Client: My target is an HMA domain-containing protein from Corynebacterium: MTKNYRFEGPTDTNSVDTLQAEVSQVLGTQGVDINAETKVMRVTGEGFTDEQIEYAVEYAGFSLIDA

My starting antibody Fv, numbered sequentially along each chain, is: VH: QVQLVQSGAEVKKPGASVKVSCKASGYTFTDYLMHWVRQAPGQGLEWMGYINIYSGKGKYNEKFRGKATMTSDTSASTAYMELSSLRSDDTAVYYCARQKKSSRGIEYWGQGTTVTVSS VL: DIVMTQSPSTLSASVGDRVTITCKASQDVSVRLAWYQQKPGKAPKLLISDKNRLESGVPSRFSGSGSGTEFTLTISSLQPDDFATYFCQQHLNIHLTFGQGTKLEIK

In silico complex, binder last:
Amino acid sequence: MTKNYRFEGPTDTNSVDTLQAEVSQVLGTQGVDINAETKVMRVTGEGFTDEQIEYAVEYAGFSLIDA
Amino acid sequence: QVQLVQSGAEVKKPGASVKVSCKASGYTFTDYLMHWVRQAPGQGLEWMGYINIYSGKGKYNEKFRGKATMTSDTSASTAYMELSSLRSDDTAVYYCARQKKSSRGIEYWGQGTTVTVSS
Amino acid sequence: DIVMTQSPSTLSASVGDRVTITCKASQDVSVRLAWYQQKPGKAPKLLISDKNRLESGVPSRFSGSGSGTEFTLTISSLQPDDFATYFCQQHLNIHLTFGQGTKLEIK
Repeated sequence: MTKNYRFEGPTDTNSVDTLQAEVSQVLGTQGVDINAETKVMRVTGEGFTDEQIEYAVEYAGFSLIDA
Repeated sequence: QVQLVQSGAEVKKPGASVKVSCKASGYTFTDYLMHWVRQAPGQGLEWMGYINIYSGKGKYNEKFRGKATMTSDTSASTAYMELSSLRSDDTAVYYCARQKKSSRGIEYWGQGTTVTVSS
Repeated sequence: DIVMTQSPSTLSASVGDRVTITCKASQDVSVRLAWYQQKPGKAPKLLISDKNRLESGVPSRFSGSGSGTEFTLTISSLQPDDFATYFCQQHLNIHLTFGQGTKLEIK
């Protein structure tokens, strides 16, 4: 499955790399593509949940935005 | 050096409220969640929730929704937890705590704030 | 919620003993498990994270093992400073949960 998540947070490269790393460690993720300009993160995989992604995002110092 | 320094012990009557502070130093305050954990006398540790310092939004253990309110003042590098409508079973030590970035373990704990609720 | 269950609840041992404490999770937590030591009147101290990552300044006699739903904390040669209460804690999901604790007492 593929899910898109809108986020806010730090914009520096190190922070975005941290976000990439943390979300990539969520069990069931197979691909994580972050567009820092549009602030959309695309997560591809099987068996991950929105709650797991949210925690990884917040742990990395970011927040998900409700659409 | 990371430090979390909490406000002093409080003695309250049932029905009152209390606001515990947690002043952070030695790191970028807005980059980390701040967790709150309680420990009743002779009991284990119970996660209450966290506040995302960047967004100002709290995430609560359902047990404490409506009981606890977590806020922060980024200009003072201070997190707060307010407990409302205190009951005797709210008597506990309350900790602020921060996870590490590398392993998600809770490496940094405040010294704890004892809240005693007695009539 | 992920329930963490420790055994034993109390453990009596002598200085020099090898001791093990077990922690079971109600569901798979991968490697996302931490161990804490707590002495009376003090905040918990992180010993191990990610099941077996020993924290800086923690003596090498402490070690962790396991994965998924079963984990152990081992103290290879018990020292006087090691008498304390030990907690496991999962850090897989948002709702962090702790084991009920294991009190390690001097025999």

How does it sit?

Consultant: Nothing here has been made or assayed; structures and binding effects are all predictions. The Fv centers on the target's helical Y55, E58 and Y59. Heavy-chain L33 and Y50 rest against the first two, while CDR-H3 hydrogen-bonds to the third. Heavy-chain R104 forms a salt bridge with target E22.

Client: Light-chain I94, in CDR-L3, touches target E51 and Y55. Does I94P weaken the interaction?

Consultant: No, the predicted interaction tightens, so it stays. Proline retains the Y55 contact, and light-chain L96 joins it there, perhaps because the loop is stiffer.

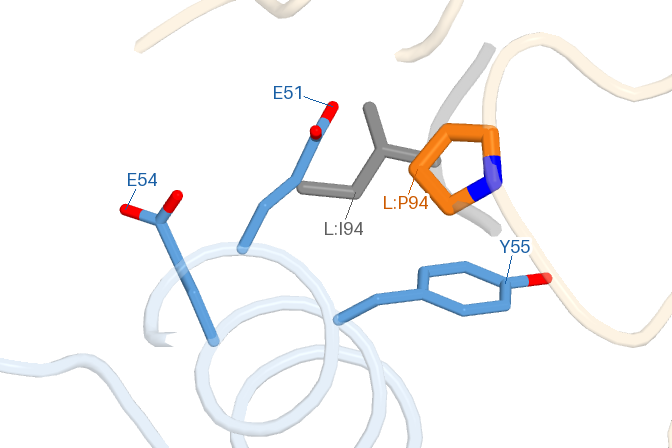
Light-chain I94P, old side chain gray and new orange, with target E51, E54 and Y55 in blue. In every panel, a dashed line is a polar contact in that particular model; the text counts only contacts that most of the models share.

Client: Heavy-chain N52 hydrogen-bonds to target E58 and the F62 backbone, and heavy-chain K100's backbone bonds to target Y59. Which way does affinity move with N52H+K100S?

Consultant: Upward in the model, so both carry forward. Histidine lies against target E58 and S63, and serine preserves the backbone bond. The contacts don't explain the gain.

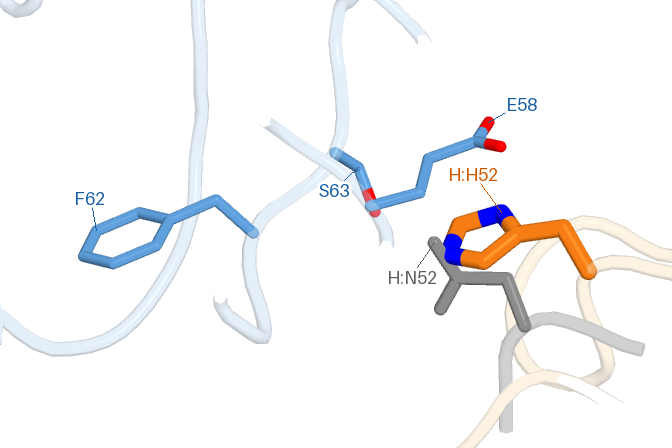
Heavy-chain N52H with target E58, F62 and S63.

Client: Heavy-chain S102, in CDR-H3, only grazes target Y59. S102G: keep or toss?

Consultant: Toss; predicted binding is worse than for the best design so far. Glycine's backbone bonds to Y59, but light-chain L96 leaves target Y55. Extra loop flexibility may cost more than the bond repays.

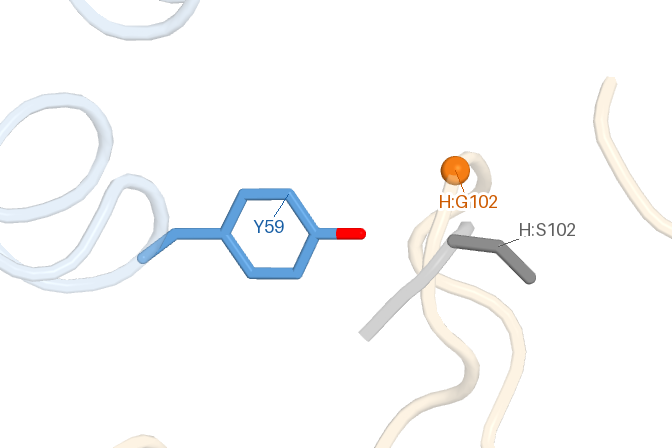
Heavy-chain S102G with target Y59.

Client: Heavy-chain L33 touches target Y55, E58 and Y59, and heavy-chain S100 has that backbone bond. Would ordering L33K+S100H give me a better binder?

Consultant: No, the prediction is a far worse one. This mutant's placement is too uncertain to read contacts from. Burying a charge beside aromatic rings could be costly, but either replacement might be responsible.

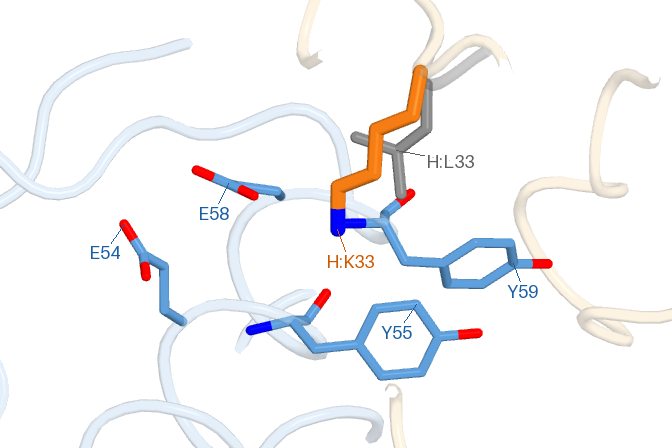
Heavy-chain L33K, overlaid on the earlier design's pose, with target E54, Y55, E58 and Y59.

Client: Heavy-chain H52, in CDR-H2, sits against target E58 and S63. Does H52L weaken the interaction?

Consultant: Yes, greatly, by prediction, so histidine stays. Leucine has the same neighbors, but contacts elsewhere with target Y55 and L27 disappear. This polar spot probably suits a side chain that can hydrogen-bond, as asparagine and histidine can.

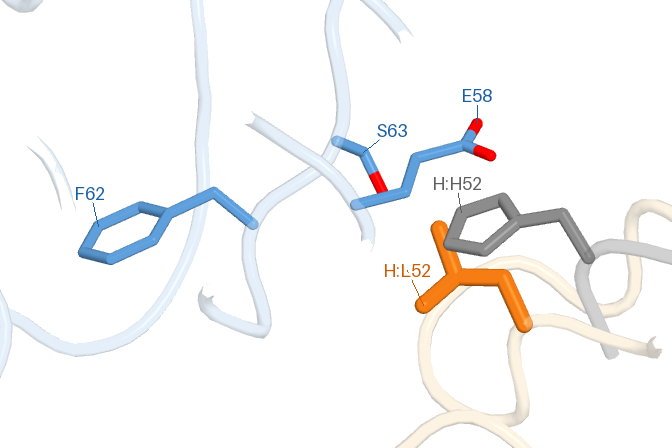
Heavy-chain H52L with target E58, F62 and S63.

Client: Heavy-chain S102 skims target Y59, and light-chain L96 leans on target Y55. Where does affinity go with S102Y+L96V?

Consultant: Steeply downward in the model, so neither is kept. No reliable pose emerges. Tyrosine might crowd CDR-H3, or the shorter valine might fail to reach Y55.

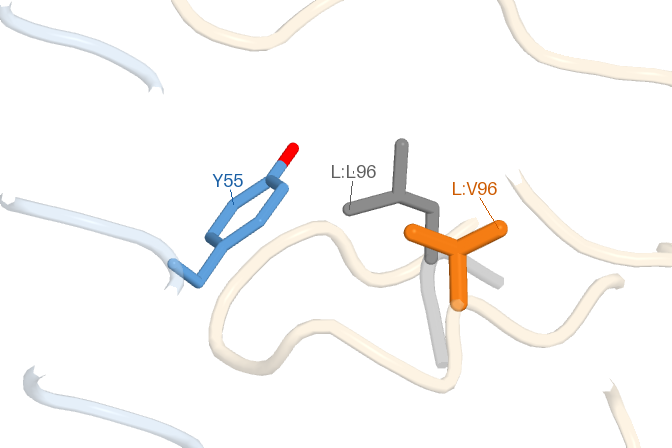
Light-chain L96V with target Y55.

Client: Heavy-chain Y54 now hardly reaches target S63, and light-chain N93 brushes target Q52 and Y55. Y54K+N93Q: keep or toss?

Consultant: Keep both; computed binding improves. Lysine hydrogen-bonds to the target's G61 backbone, while glutamine packs against and bonds to Q52. Long, flexible polar side chains may bridge these gaps better, though the credit can't be divided.

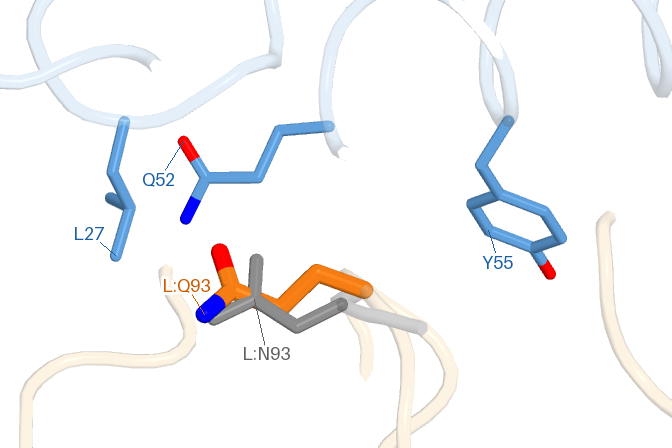
Light-chain N93Q with target L27, Q52 and Y55.

Client: Heavy-chain H52 now contacts target E58, S63 and the F62 backbone; light-chain L92 touches target L27. Would ordering H52N+L92Y get me a better binder?

Consultant: Yes, a better one is predicted, and both stay. The restored asparagine bonds to E58 and the F62 backbone. Tyrosine spans target L27 and Q52 and bonds to L27's backbone. Added hydrogen bonding at either site plausibly helps.

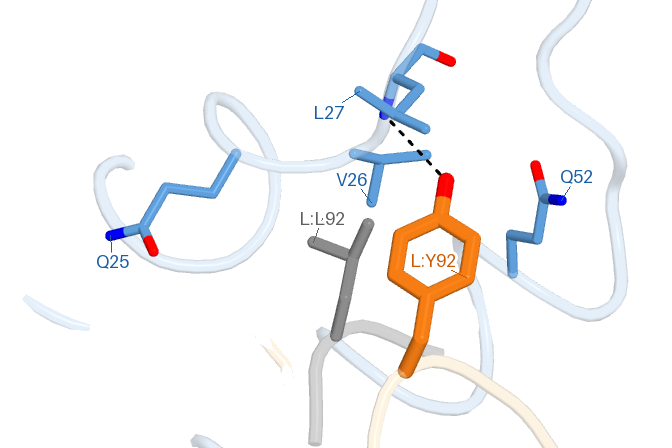
Light-chain L92Y with target Q25, V26, L27 and Q52.

Client: Heavy-chain I53 has no lasting target contact, while heavy-chain Q99 bonds to target Y55 and rests on Y59. Does I53P+Q99D weaken the interaction?

Consultant: Yes, the modelled interaction is far weaker, so both are dropped. Aspartate still touches Y59 but loses the Y55 bond. Heavy-chain N52 and K54 lose their bonds to the target's backbone, suggesting that proline, itself out of contact, distorts CDR-H2.

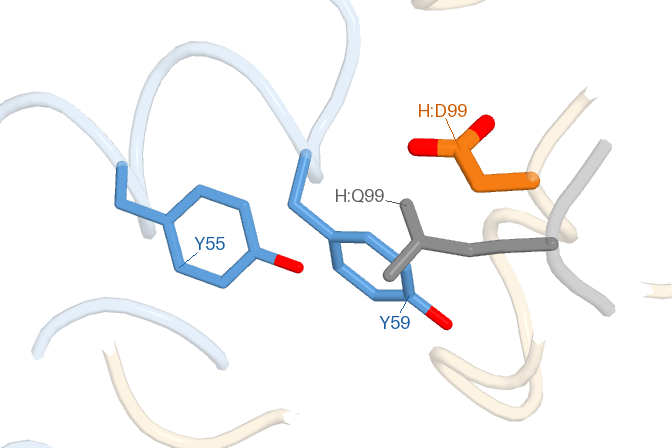
Heavy-chain Q99D with target Y55 and Y59.

Client: Suppose that same heavy-chain replacement accompanies one at light-chain R53, which makes no steady contact. Which way does affinity move with Q99D+R53T?

Consultant: Downward, as computed, so neither stays. Threonine doesn't engage the target, and the bond to target Y55 vanishes again. Aspartate may be too short, or unwelcome near an acidic helix, though neither mutant isolates it.

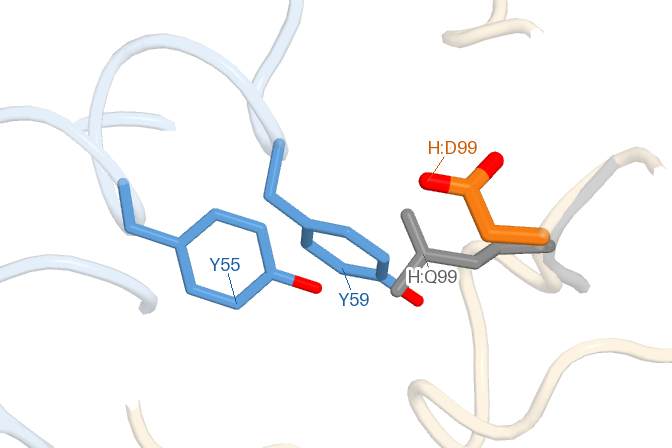
Heavy-chain Q99D beside target Y55 and Y59.

Client: In the best design so far, heavy-chain L33, in CDR-H1, touches just target E58. L33M: keep or toss?

Consultant: Toss; predicted binding worsens. Methionine reaches target Y55 and Y59 as well, so contacts don't explain the loss. Leucine's branched, less flexible shape may fit better.

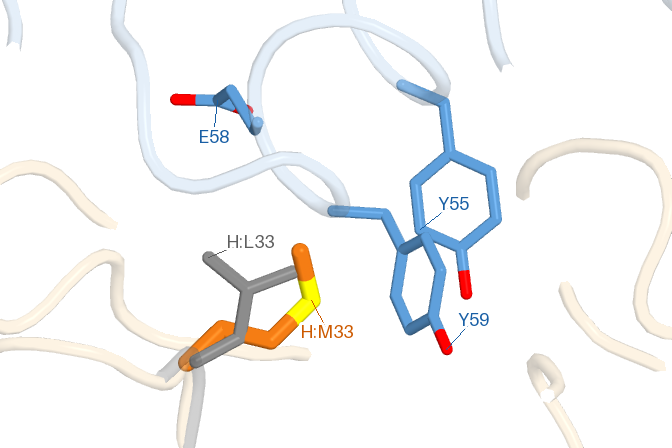
Heavy-chain L33M with target Y55, E58 and Y59.

Client: Heavy-chain R104 pairs with target E22 and lies along Y55 and Y59; light-chain P94 touches target E51 and Y55. Would ordering R104L+P94L improve my binder?

Consultant: No, expect a far worse binder and leave both out. The leucines retain the tyrosine contacts, but the salt bridge and E51 contact go. Losing the charge pair, proline's rigidity or both is the likely cause.

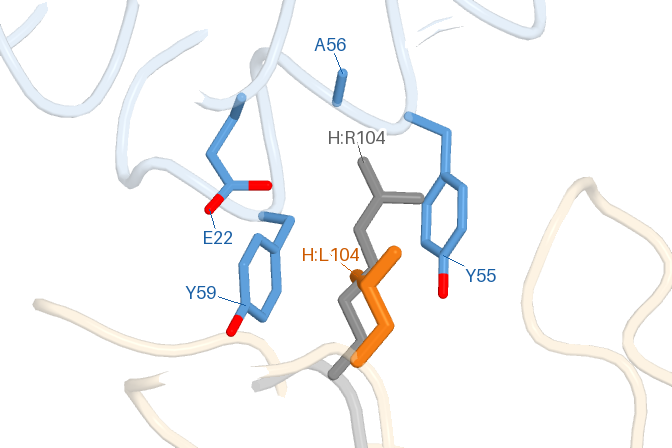
Heavy-chain R104L with target E22, Y55, A56 and Y59.

Client: Light-chain R32 also forms a salt bridge with target E22, and bonds to Q25. Does R32Y weaken the interaction?

Consultant: No, predicted binding is essentially unaffected, and arginine remains. Tyrosine settles against Q25, perhaps offsetting the lost polar contacts.

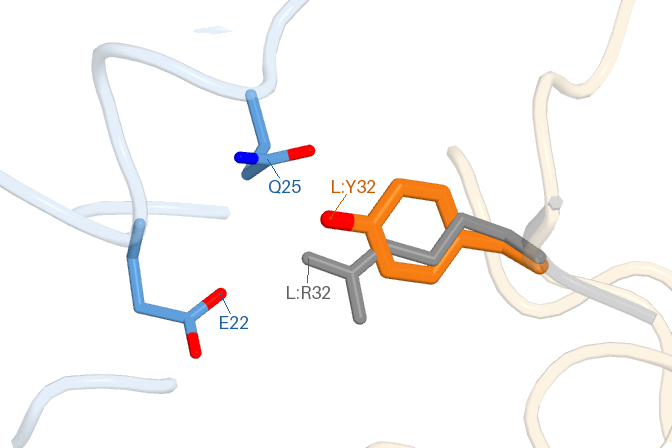
Light-chain R32Y with target E22 and Q25.

Client: Heavy-chain K101's backbone bonds to target Y59, and light-chain H91 grazes target Y55. Where does affinity move with K101D+H91V?

Consultant: Nowhere much in the model, so neither is adopted. Each new residue only brushes its tyrosine. Several hydrogen bonds go, and heavy-chain Q99 switches from target Y55 to the Y59 backbone. The contacts don't readily explain the tie.

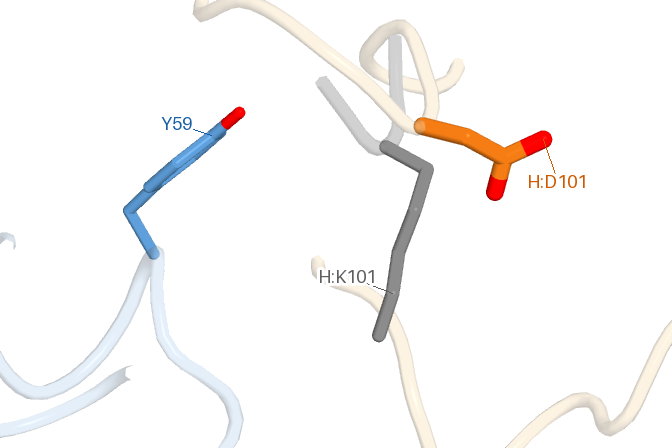
Heavy-chain K101D with target Y59.

Client: Light-chain V31, in CDR-L1, has no consistent target contact. V31F: keep or toss?

Consultant: Keep; predicted binding improves. Phenylalanine reaches target Q25, probably covering surface that valine is too small to reach.

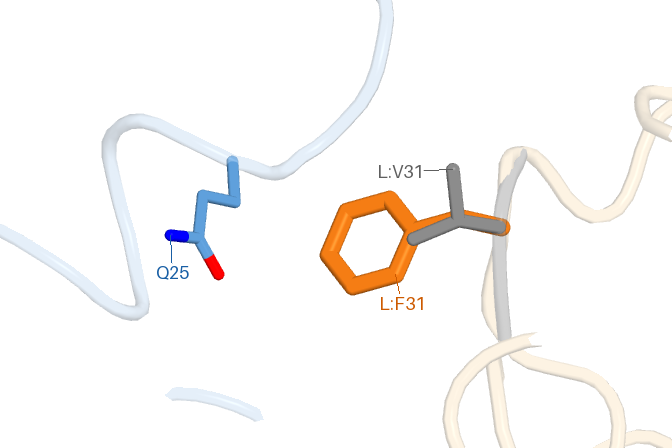
Light-chain V31F with target Q25.

Client: Which design ranks highest overall?

Consultant: That mutant, which combines heavy-chain Y54K+K100S with light-chain V31F+L92Y+N93Q+I94P: VH: QVQLVQSGAEVKKPGASVKVSCKASGYTFTDYLMHWVRQAPGQGLEWMGYINIKSGKGKYNEKFRGKATMTSDTSASTAYMELSSLRSDDTAVYYCARQSKSSRGIEYWGQGTTVTVSS VL: DIVMTQSPSTLSASVGDRVTITCKASQDVSFRLAWYQQKPGKAPKLLISDKNRLESGVPSRFSGSGSGTEFTLTISSLQPDDFATYFCQQHYQPHLTFGQGTKLEIK

It is predicted to bind far better than the start, with a confidently modelled interface.

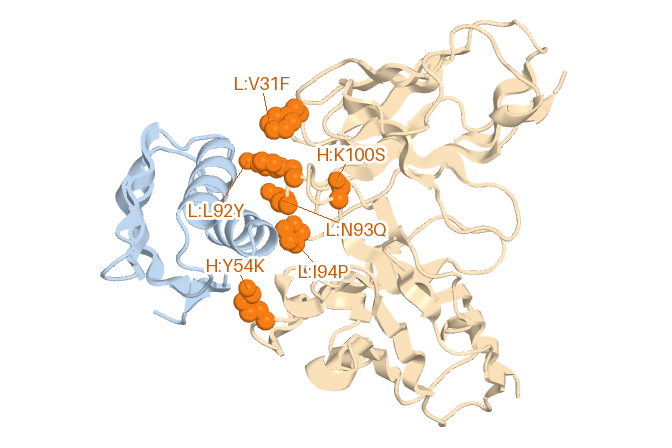
The final complex, target pale blue and binder pale orange, with side chains differing from the start as orange spheres.

Client: So what does this target want?

Consultant: The predictions favor packing and hydrogen bonds around target Y55, E58 and Y59. On the heavy chain, that means leucine at 33, tyrosine at 50, asparagine or histidine at 52, glutamine at 99, CDR-H3 backbone bonds, and arginine at 104 reaching target E22. On the light chain, they favor proline at 94 and leucine at 96 against target Y55, with aromatics at 31 and 92 and glutamine at 93 extending the interface over target Q25, L27 and Q52. Light-chain 32 accepts arginine or tyrosine.

They argue against heavy-chain L33M, H52L and S102G individually. From paired replacements, and so less certainly, they also discourage charge at heavy-chain 33 or 99, proline at 53, bulk at 102 and removing the arginine at 104.